# Mutating a nanobody against an RNA-binding S4 domain-containing protein

The target is an RNA-binding S4 domain-containing protein from Enterobacterales.

Target sequence: MKEKPTETVRLDKWLWAARFYKTRALAREMIEGGKVHYNGQRSKPGKIVELDAMLTLRQGNDERTVRIIGITEQRRPASEAVNLYEETAESIEKREKNGPGAQNERPDHAAP

Starting nanobody, numbered sequentially along the chain: EVQLVESGGGLVQAGGSLRLSCVASGINFNLYVMAWYRQPPGNERDWVATIISDATFYADSVKGRFTVSRDNAKNTLYLQMNSLEPEDTATYYCWDIKRDIWGQGTLVTVSS

Modelled complex:
């Protein structure tokens, strides 16, 4: 494949292409509903995404924080879509902490 | 439940500096995904700065003058404001982006 000039990709399409949401309509709904923030700001579905921008987004009960490291209009298989972003260590850790069987030093409380 | 309390506001002359603090309390709290907003008198709330993990983002009007930082050991978010101008007069709010929780605000007044 040849290299192409930097493409302009809308936030709603990028979220769909990166497989955060199953449809563009859902991606638009989540953006308009304030469930997706671009560099800590509310955004529009038509915001043009940029490399190294940070997204915070919700998927059901999960919250993810990702850095945009690839831009495409194409919805690729999951194994390729993960190359479009880098999830922060904090985001990954928080999901593991909240999952079934999460471990901590005490069962329910940190009380003495 | 999570609570955010800003402090450090006050009256300062143009060219001066202030450091705002936002202290967080609550179960399972961290400050990895946070922002500062401000509301000038009679105006809408405007974005000032965002910190997500180690990445920081600033409104054009404050770049080079303001620095956002975090001390997780103290559950405190900071906004260092230098070279203050009368246009910086506003109530400053910290915002936990993922939880959609705002602090009560701290007033900064910059006199000529």
């Amino acid at each position: 494949m040849k290299e192409k000039p930097t493409e302009t990709v809308r936030l709603d399409k990028w979220l769909w292409a990166a497989r955060f949401y199953k449809t563009r309509a859902l991606a638009r709904e989540m953006i308009e509903g304030g469930k997706v923030h671009y560099n800590g700001q509310r955004s529009k579905p038509g915001k043009i995404v940029e490399l190294d921008a940070m997204l915070t987004l919700r998927q059901g009960n999960d919250e993810r924080t990702v850095r945009i490291i690839g831009i495409t209009e194409q919805r690729r298989p999951a194994s390729e879509a993960v190359n479009l972003y880098e999830e922060t260590a904090e985001s990954i850790e928080k999901r593991e902490k909240n999952g079934p069987g999460a471990q901590n030093e005490r069962p329910d409380h940190a009380a003495p | 439940e999570v609570q955010l309390v800003e402090s450090g506001g006050g009256l300062v002359q143009a060219g001066g500096s202030l450091r705002l603090s936002c202290v967080a309390s609550g179960i399972n709290f961290n400050l990895y995904v946070m922002a500062w907003y401000r509301q000038p008198p009679g105006n809408e709330r405007d974005w000032v700065a965002t910190i997500i993990s180690d990445a920081t983002f600033y409104a054009d009007s404050v770049k080079g003058r303001f620095t956002v930082s975090r001390d997780n050991a103290k559950n405190t978010l900071y906004l260092q404001m230098n070279s203050l101008e009368p246009e910086d007069t506003a109530t400053y709010y910290c915002w936990d982006i993922k939880r959609d929780i705002w602090g009560q605000g701290t007033l900064v007044t910059v006199s000529s």

All structures and binding effects described here are computed predictions, not measurements.

## Candidate 1: F57I

Can isoleucine replace the phenylalanine in the binder's CDR2 loop?

Prediction: The modelled interface deteriorates sharply. Phe57 rests against target Asn39 and Met54, and with isoleucine the binder has no reliable placement. The smaller, branched side chain may cover this patch less well. The starting design remains the baseline.

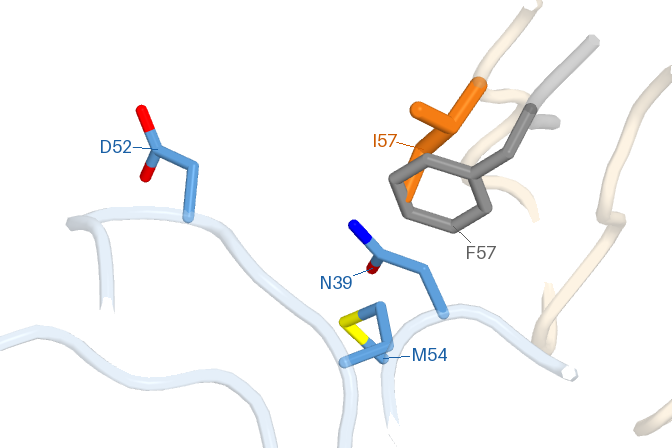
F57I beside target Asn39, Asp52 and Met54, with the old side chain gray, the new one orange and target residues blue. In every panel, a dashed line is a polar contact in that particular model; the text follows the consensus of the predictions, so the two can differ.

## Candidate 2: F57R

What does arginine do at the same position?

Prediction: This candidate badly underperforms in silico and is dropped. No dependable binding pose emerges, perhaps because a flexible, charged chain substitutes poorly for the ring against target Asn39 and Met54.

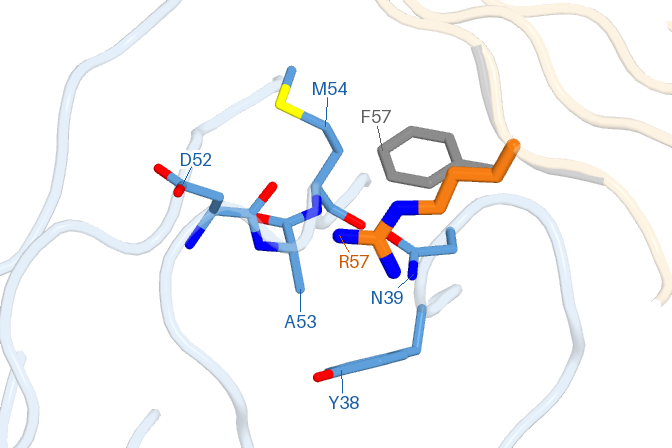
F57R overlaid on the baseline pose, near target Asn39, Asp52 and Met54.

## Candidate 3: Y32H

Does a smaller ring in CDR1 make a difference?

Prediction: The modelled interaction is about as strong as before, so the baseline keeps Tyr32. Histidine lies against target Glu90 just as tyrosine does, suggesting that either ring serves. Binder Ile97 also picks up a contact with target Thr56, without evident benefit.

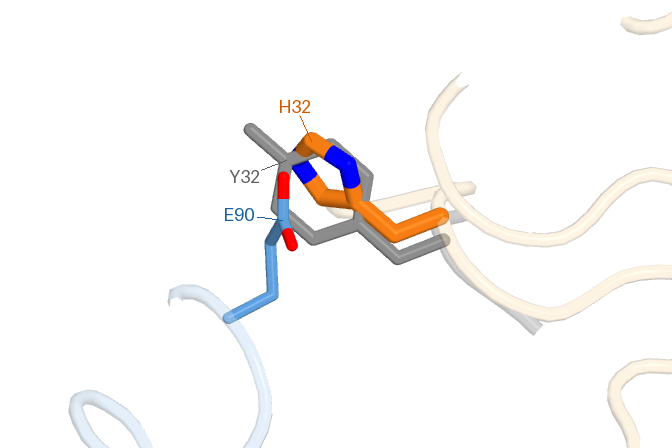
Y32H next to target Glu90.

## Candidate 4: F57K

How does lysine fare in place of binder Phe57?

Prediction: The modelled interaction gets much weaker, and the baseline stands. The ring covering target Asn39 and Met54 is gone, and the binder's position becomes uncertain. As with arginine, burying a charge beside methionine is probably costly.

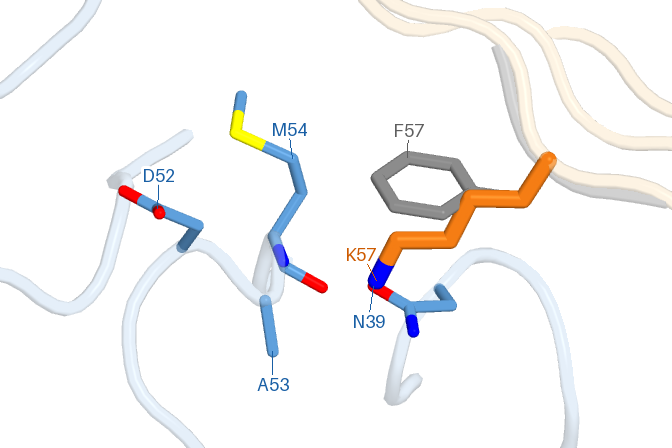
F57K superimposed on the baseline pose, with target Asn39, Asp52, Ala53 and Met54.

## Candidate 5: V33N

What happens when a CDR1 valine becomes a polar asparagine?

Prediction: The modelled interface improves, and V33N joins the baseline. Valine only grazes target Thr56, Thr65 and Glu90, whereas asparagine hydrogen-bonds to Thr65 and Glu90. An amide seems to suit this polar patch better than a hydrocarbon. Binder Ile97 also gains contact with target Thr56.

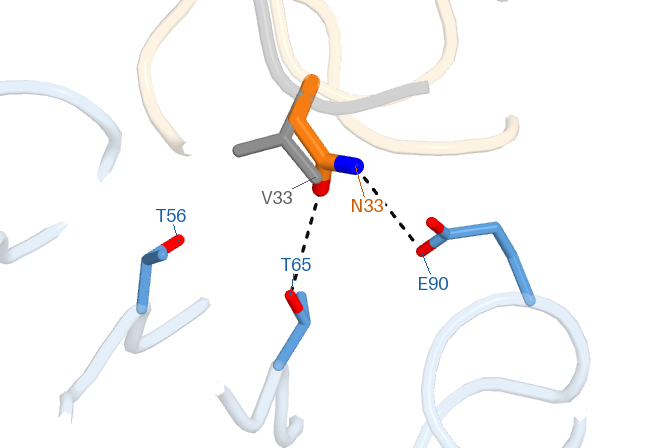
V33N among target Thr56, Thr65 and Glu90.

## Candidate 6: N28S

Does it matter if another CDR1 residue is shortened to serine?

Prediction: Computed affinity is essentially unchanged, and the mutation is not kept. Neither asparagine nor serine touches the target consistently, which probably explains the indifference. A new contact between binder Phe57 and target Ala53 brings no apparent advantage.

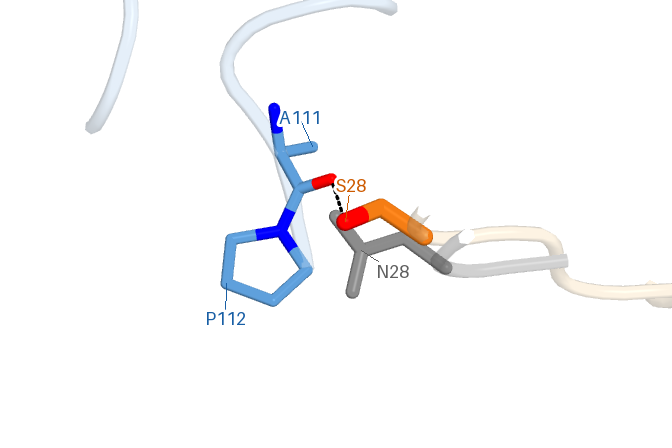
N28S with target Ala111 and Pro112.

## Candidate 7: F57V

Can a small hydrophobic residue stand in for binder Phe57?

Prediction: Computed affinity is far lower, leaving the baseline as it is. With valine replacing the ring against target Asn39 and Met54, no convincing complex forms. This baseline appears to depend on the ring's broad surface.

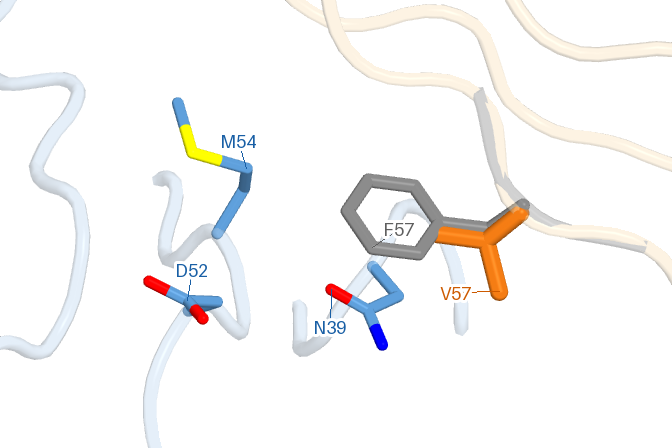
F57V laid onto the baseline pose, beside target Asn39, Asp52 and Met54.

## Candidate 8: I52Y

What follows from putting tyrosine at this CDR2 position?

Prediction: The modelled interface deteriorates severely, so Ile52 stays. Isoleucine nestles against target Met54, a natural hydrophobic pairing, while the tyrosine variant cannot be placed with confidence. Its larger ring may crowd the site.

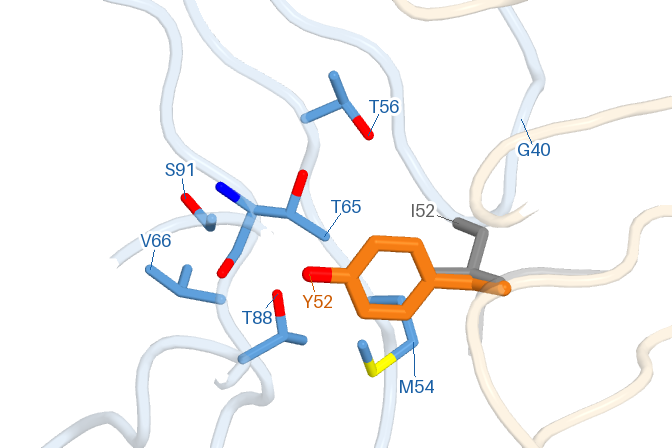
I52Y overlaid on the baseline pose, with target residues including Met54, Thr56, Thr65 and Thr88.

## Candidate 9: F57V/K98F

What if valine at binder position 57 comes with phenylalanine in CDR3?

Prediction: The pair roughly matches the baseline in silico and is not adopted. Val57 retains contact with target Asn39 but loses Met54. Binder Lys98 touches target Thr56 and Glu63, hydrogen-bonds to Thr65 and forms a salt bridge with Glu90. Phe98 gives up those polar bonds and lies across target Thr56, Leu57, Glu63 and Arg64. Meanwhile, binder Ser53 meets target Thr88 and hydrogen-bonds to Glu90, while binder Asn33 loses its bond to that glutamate.

Because F57V alone does so poorly on the same baseline, K98F evidently compensates, plausibly by supplying another aromatic anchor.

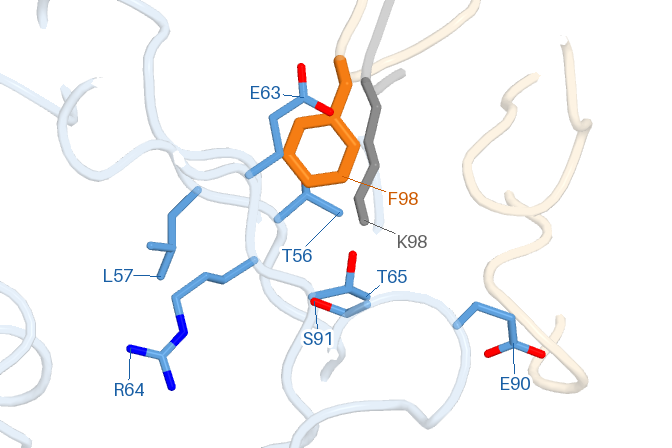
K98F with target residues including Thr56, Leu57, Glu63, Arg64, Thr65 and Glu90.

## Candidate 10: W95Y

Is tyrosine interchangeable with tryptophan in CDR3?

Prediction: The modelled interaction gets far weaker, and the baseline retains Trp95. Tryptophan presses against target His37, which tyrosine scarcely reaches, so the larger ring system is probably needed. New contacts from binder Phe57 to target Ala53 and from binder Ile97 to target Gly40 do not offset the loss.

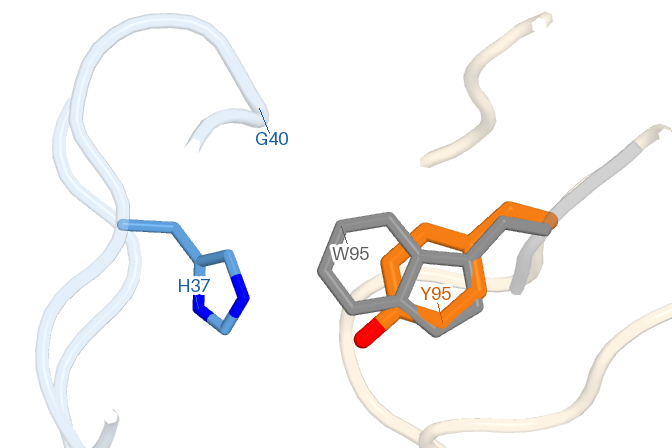
W95Y beside target His37 and Gly40.

## Candidate 11: T50S

What is the effect of removing a methyl group from this CDR2 threonine?

Prediction: Serine outperforms threonine in silico, and T50S is carried forward with V33N. Ser50 preserves the hydrogen bond to the backbone of target Asn39 but sheds threonine's packing against Asn39 and Gly40. Binder Ile52 now reaches target Asn39, so losing the methyl may let CDR2 settle more comfortably against this target loop.

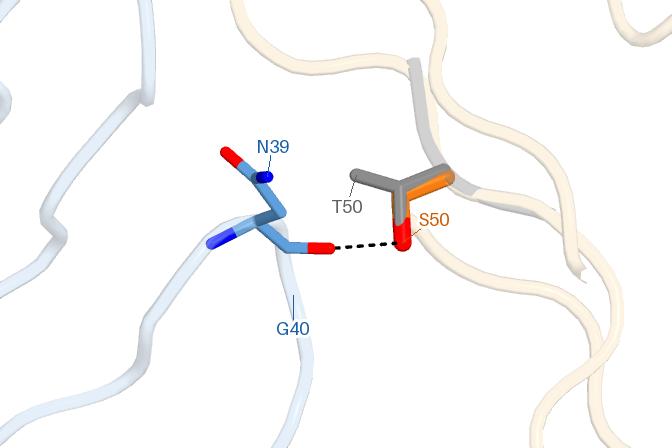
T50S next to target Asn39 and Gly40.

## Candidate 12: F57R

How does arginine fare now that the binder carries Asn33 and Ser50?

Prediction: It again underperforms by a wide margin in silico and is set aside. Without the ring against target Asn39 and Met54, there is once more no trustworthy pose. The adopted mutations apparently do not make a positive charge acceptable here.

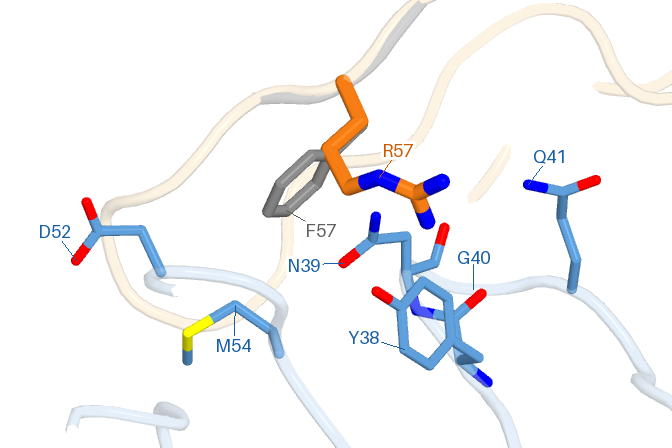
F57R superimposed on the baseline pose, near target Tyr38, Asn39, Asp52 and Met54.

## Candidate 13: F57V/K98F

What does this pair do on the baseline containing Ser50?

Prediction: Computed affinity is higher, and both mutations enter the baseline. Val57 again holds target Asn39 and lets go of Met54. Binder Lys98 touches target Thr56 and Glu63 and hydrogen-bonds to Thr65. Phe98 loses that bond but extends the packing to target Leu57 and Arg64, and its backbone hydrogen-bonds to Arg58. Contact with target Thr56 also passes from binder Ile97 to Asn33.

Only T50S separates this design from candidate 9, so the pair's value depends on context. The added backbone bond may help, and Lys98 in this baseline has no salt bridge to surrender.

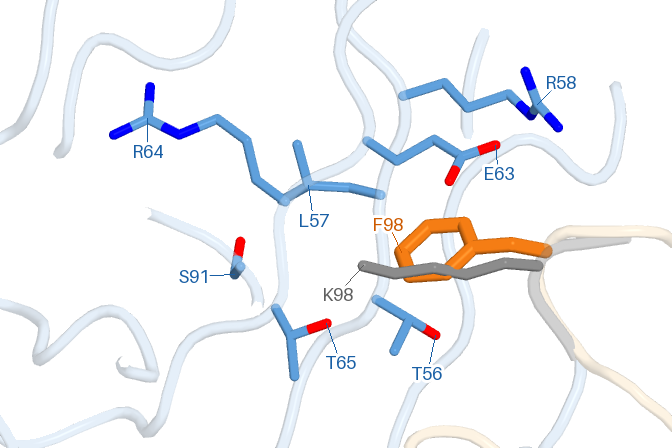
K98F among target Thr56, Leu57, Arg58, Glu63, Arg64 and Thr65.

## Candidate 14: I52L/V57L

Can leucine serve at both of these CDR2 positions?

Prediction: The modelled interface deteriorates greatly, and neither mutation is kept. Binder Ile52 contacts target Asn39 and Met54, and binder Val57 also meets Asn39, but the double mutant finds no well-defined pose. Both sites stay hydrophobic, which points to shape, although the effect cannot be assigned to either mutation alone.

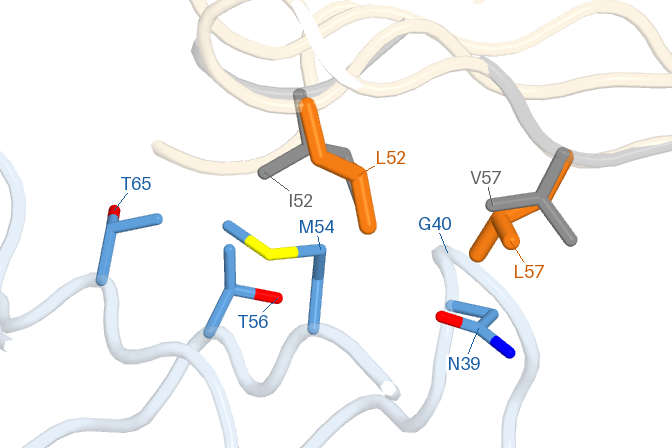
I52L/V57L laid onto the baseline pose, with target Asn39, Gly40, Met54, Thr56 and Thr65.

## Candidate 15: Y32W

Does a larger ring in CDR1 change anything?

Prediction: The modelled interaction holds about steady, and Tyr32 remains. Tryptophan leans on target Glu90 as tyrosine and histidine do. Its extra surface finds no new partner, which may be why ring size matters little here.

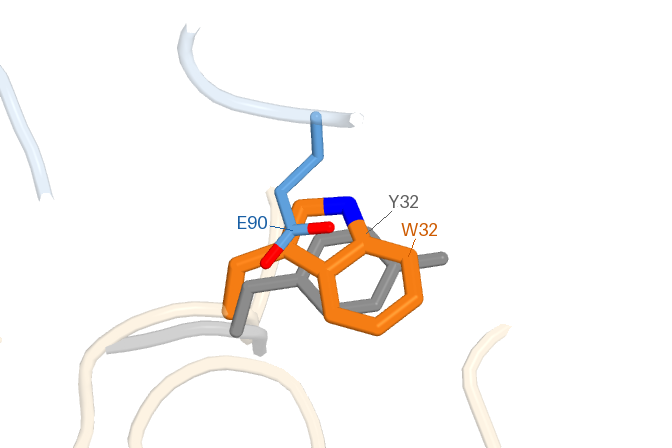
Y32W beside target Glu90.

## Candidate 16: I97P

How does CDR3 respond to a proline?

Prediction: Computed affinity is much lower, so the baseline keeps Ile97. Isoleucine sits against target His37, whereas the proline variant has no reliable bound arrangement. Proline restricts the backbone and removes its amide hydrogen, possibly distorting the loop that carries binder Trp95 and Phe98.

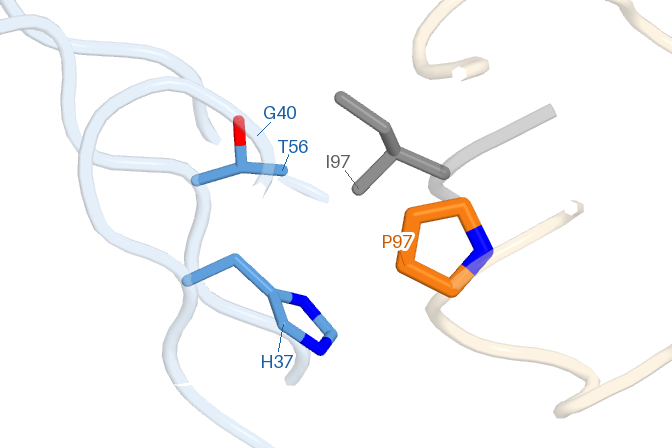
I97P near target His37, Gly40 and Thr56.

## Candidate 17: S53G

What happens when this CDR2 serine loses its side chain?

Prediction: The candidate performs about level with the baseline in silico and is not retained. Ser53 touches target Thr88 and hydrogen-bonds to Glu90, while glycine makes no lasting contact. The contacts do not explain why this loss costs so little.

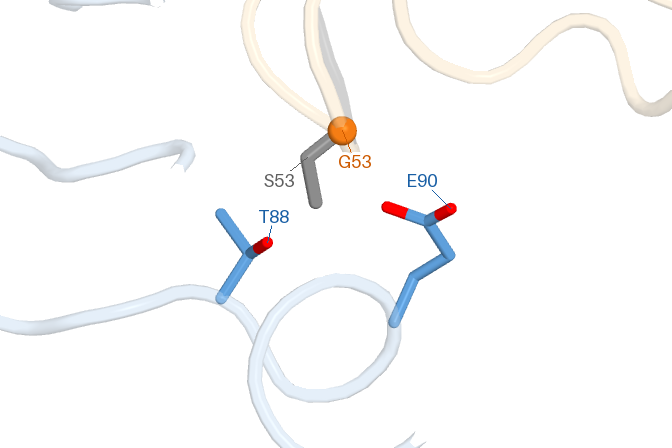
S53G with target Thr88 and Glu90.

## V33N/T50S/F57V/K98F

Candidate 13 is the best design overall. Its predicted affinity is far higher than the starting nanobody's, and its interface is modelled with confidence.

Final sequence: EVQLVESGGGLVQAGGSLRLSCVASGINFNLYNMAWYRQPPGNERDWVASIISDATVYADSVKGRFTVSRDNAKNTLYLQMNSLEPEDTATYYCWDIFRDIWGQGTLVTVSS

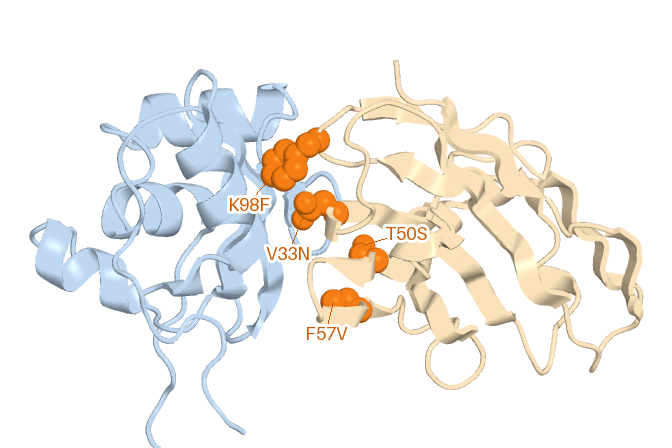
The final complex, with the target pale blue, the binder pale orange and the V33N/T50S/F57V/K98F side chains as orange spheres.

## What this target wants from a binder

Around target His37 and the Asn39 to Gln41 loop, the predictions favor hydrophobic packing combined with hydrogen bonds to the target's backbone. Binder Trp95 and Ile97 cover target His37, and framework Trp47 rests on target Gln41. The hydroxyl-bearing binder residues Tyr37 and Ser50 bond to target Gly40 and Asn39 respectively, with serine preferred over threonine. Binder Ile52 spans target Asn39 and Met54.

Along the target's strands, the predictions favor a small amide at binder position 33, bonding to target Thr65, and a phenyl ring at 98, lying over target Thr56, Leu57, Glu63 and Arg64. Binder position 57 suits phenylalanine, or valine when Phe98 accompanies it, and that pair comes out ahead only with Ser50 present.

Binder positions 28, 32 and 53 tolerate the substitutions tried. The predictions disfavor a positive charge at 57, shrinking Phe57 without compensation, tyrosine at 52 or 95, leucines at 52 and 57 together, and proline at 97.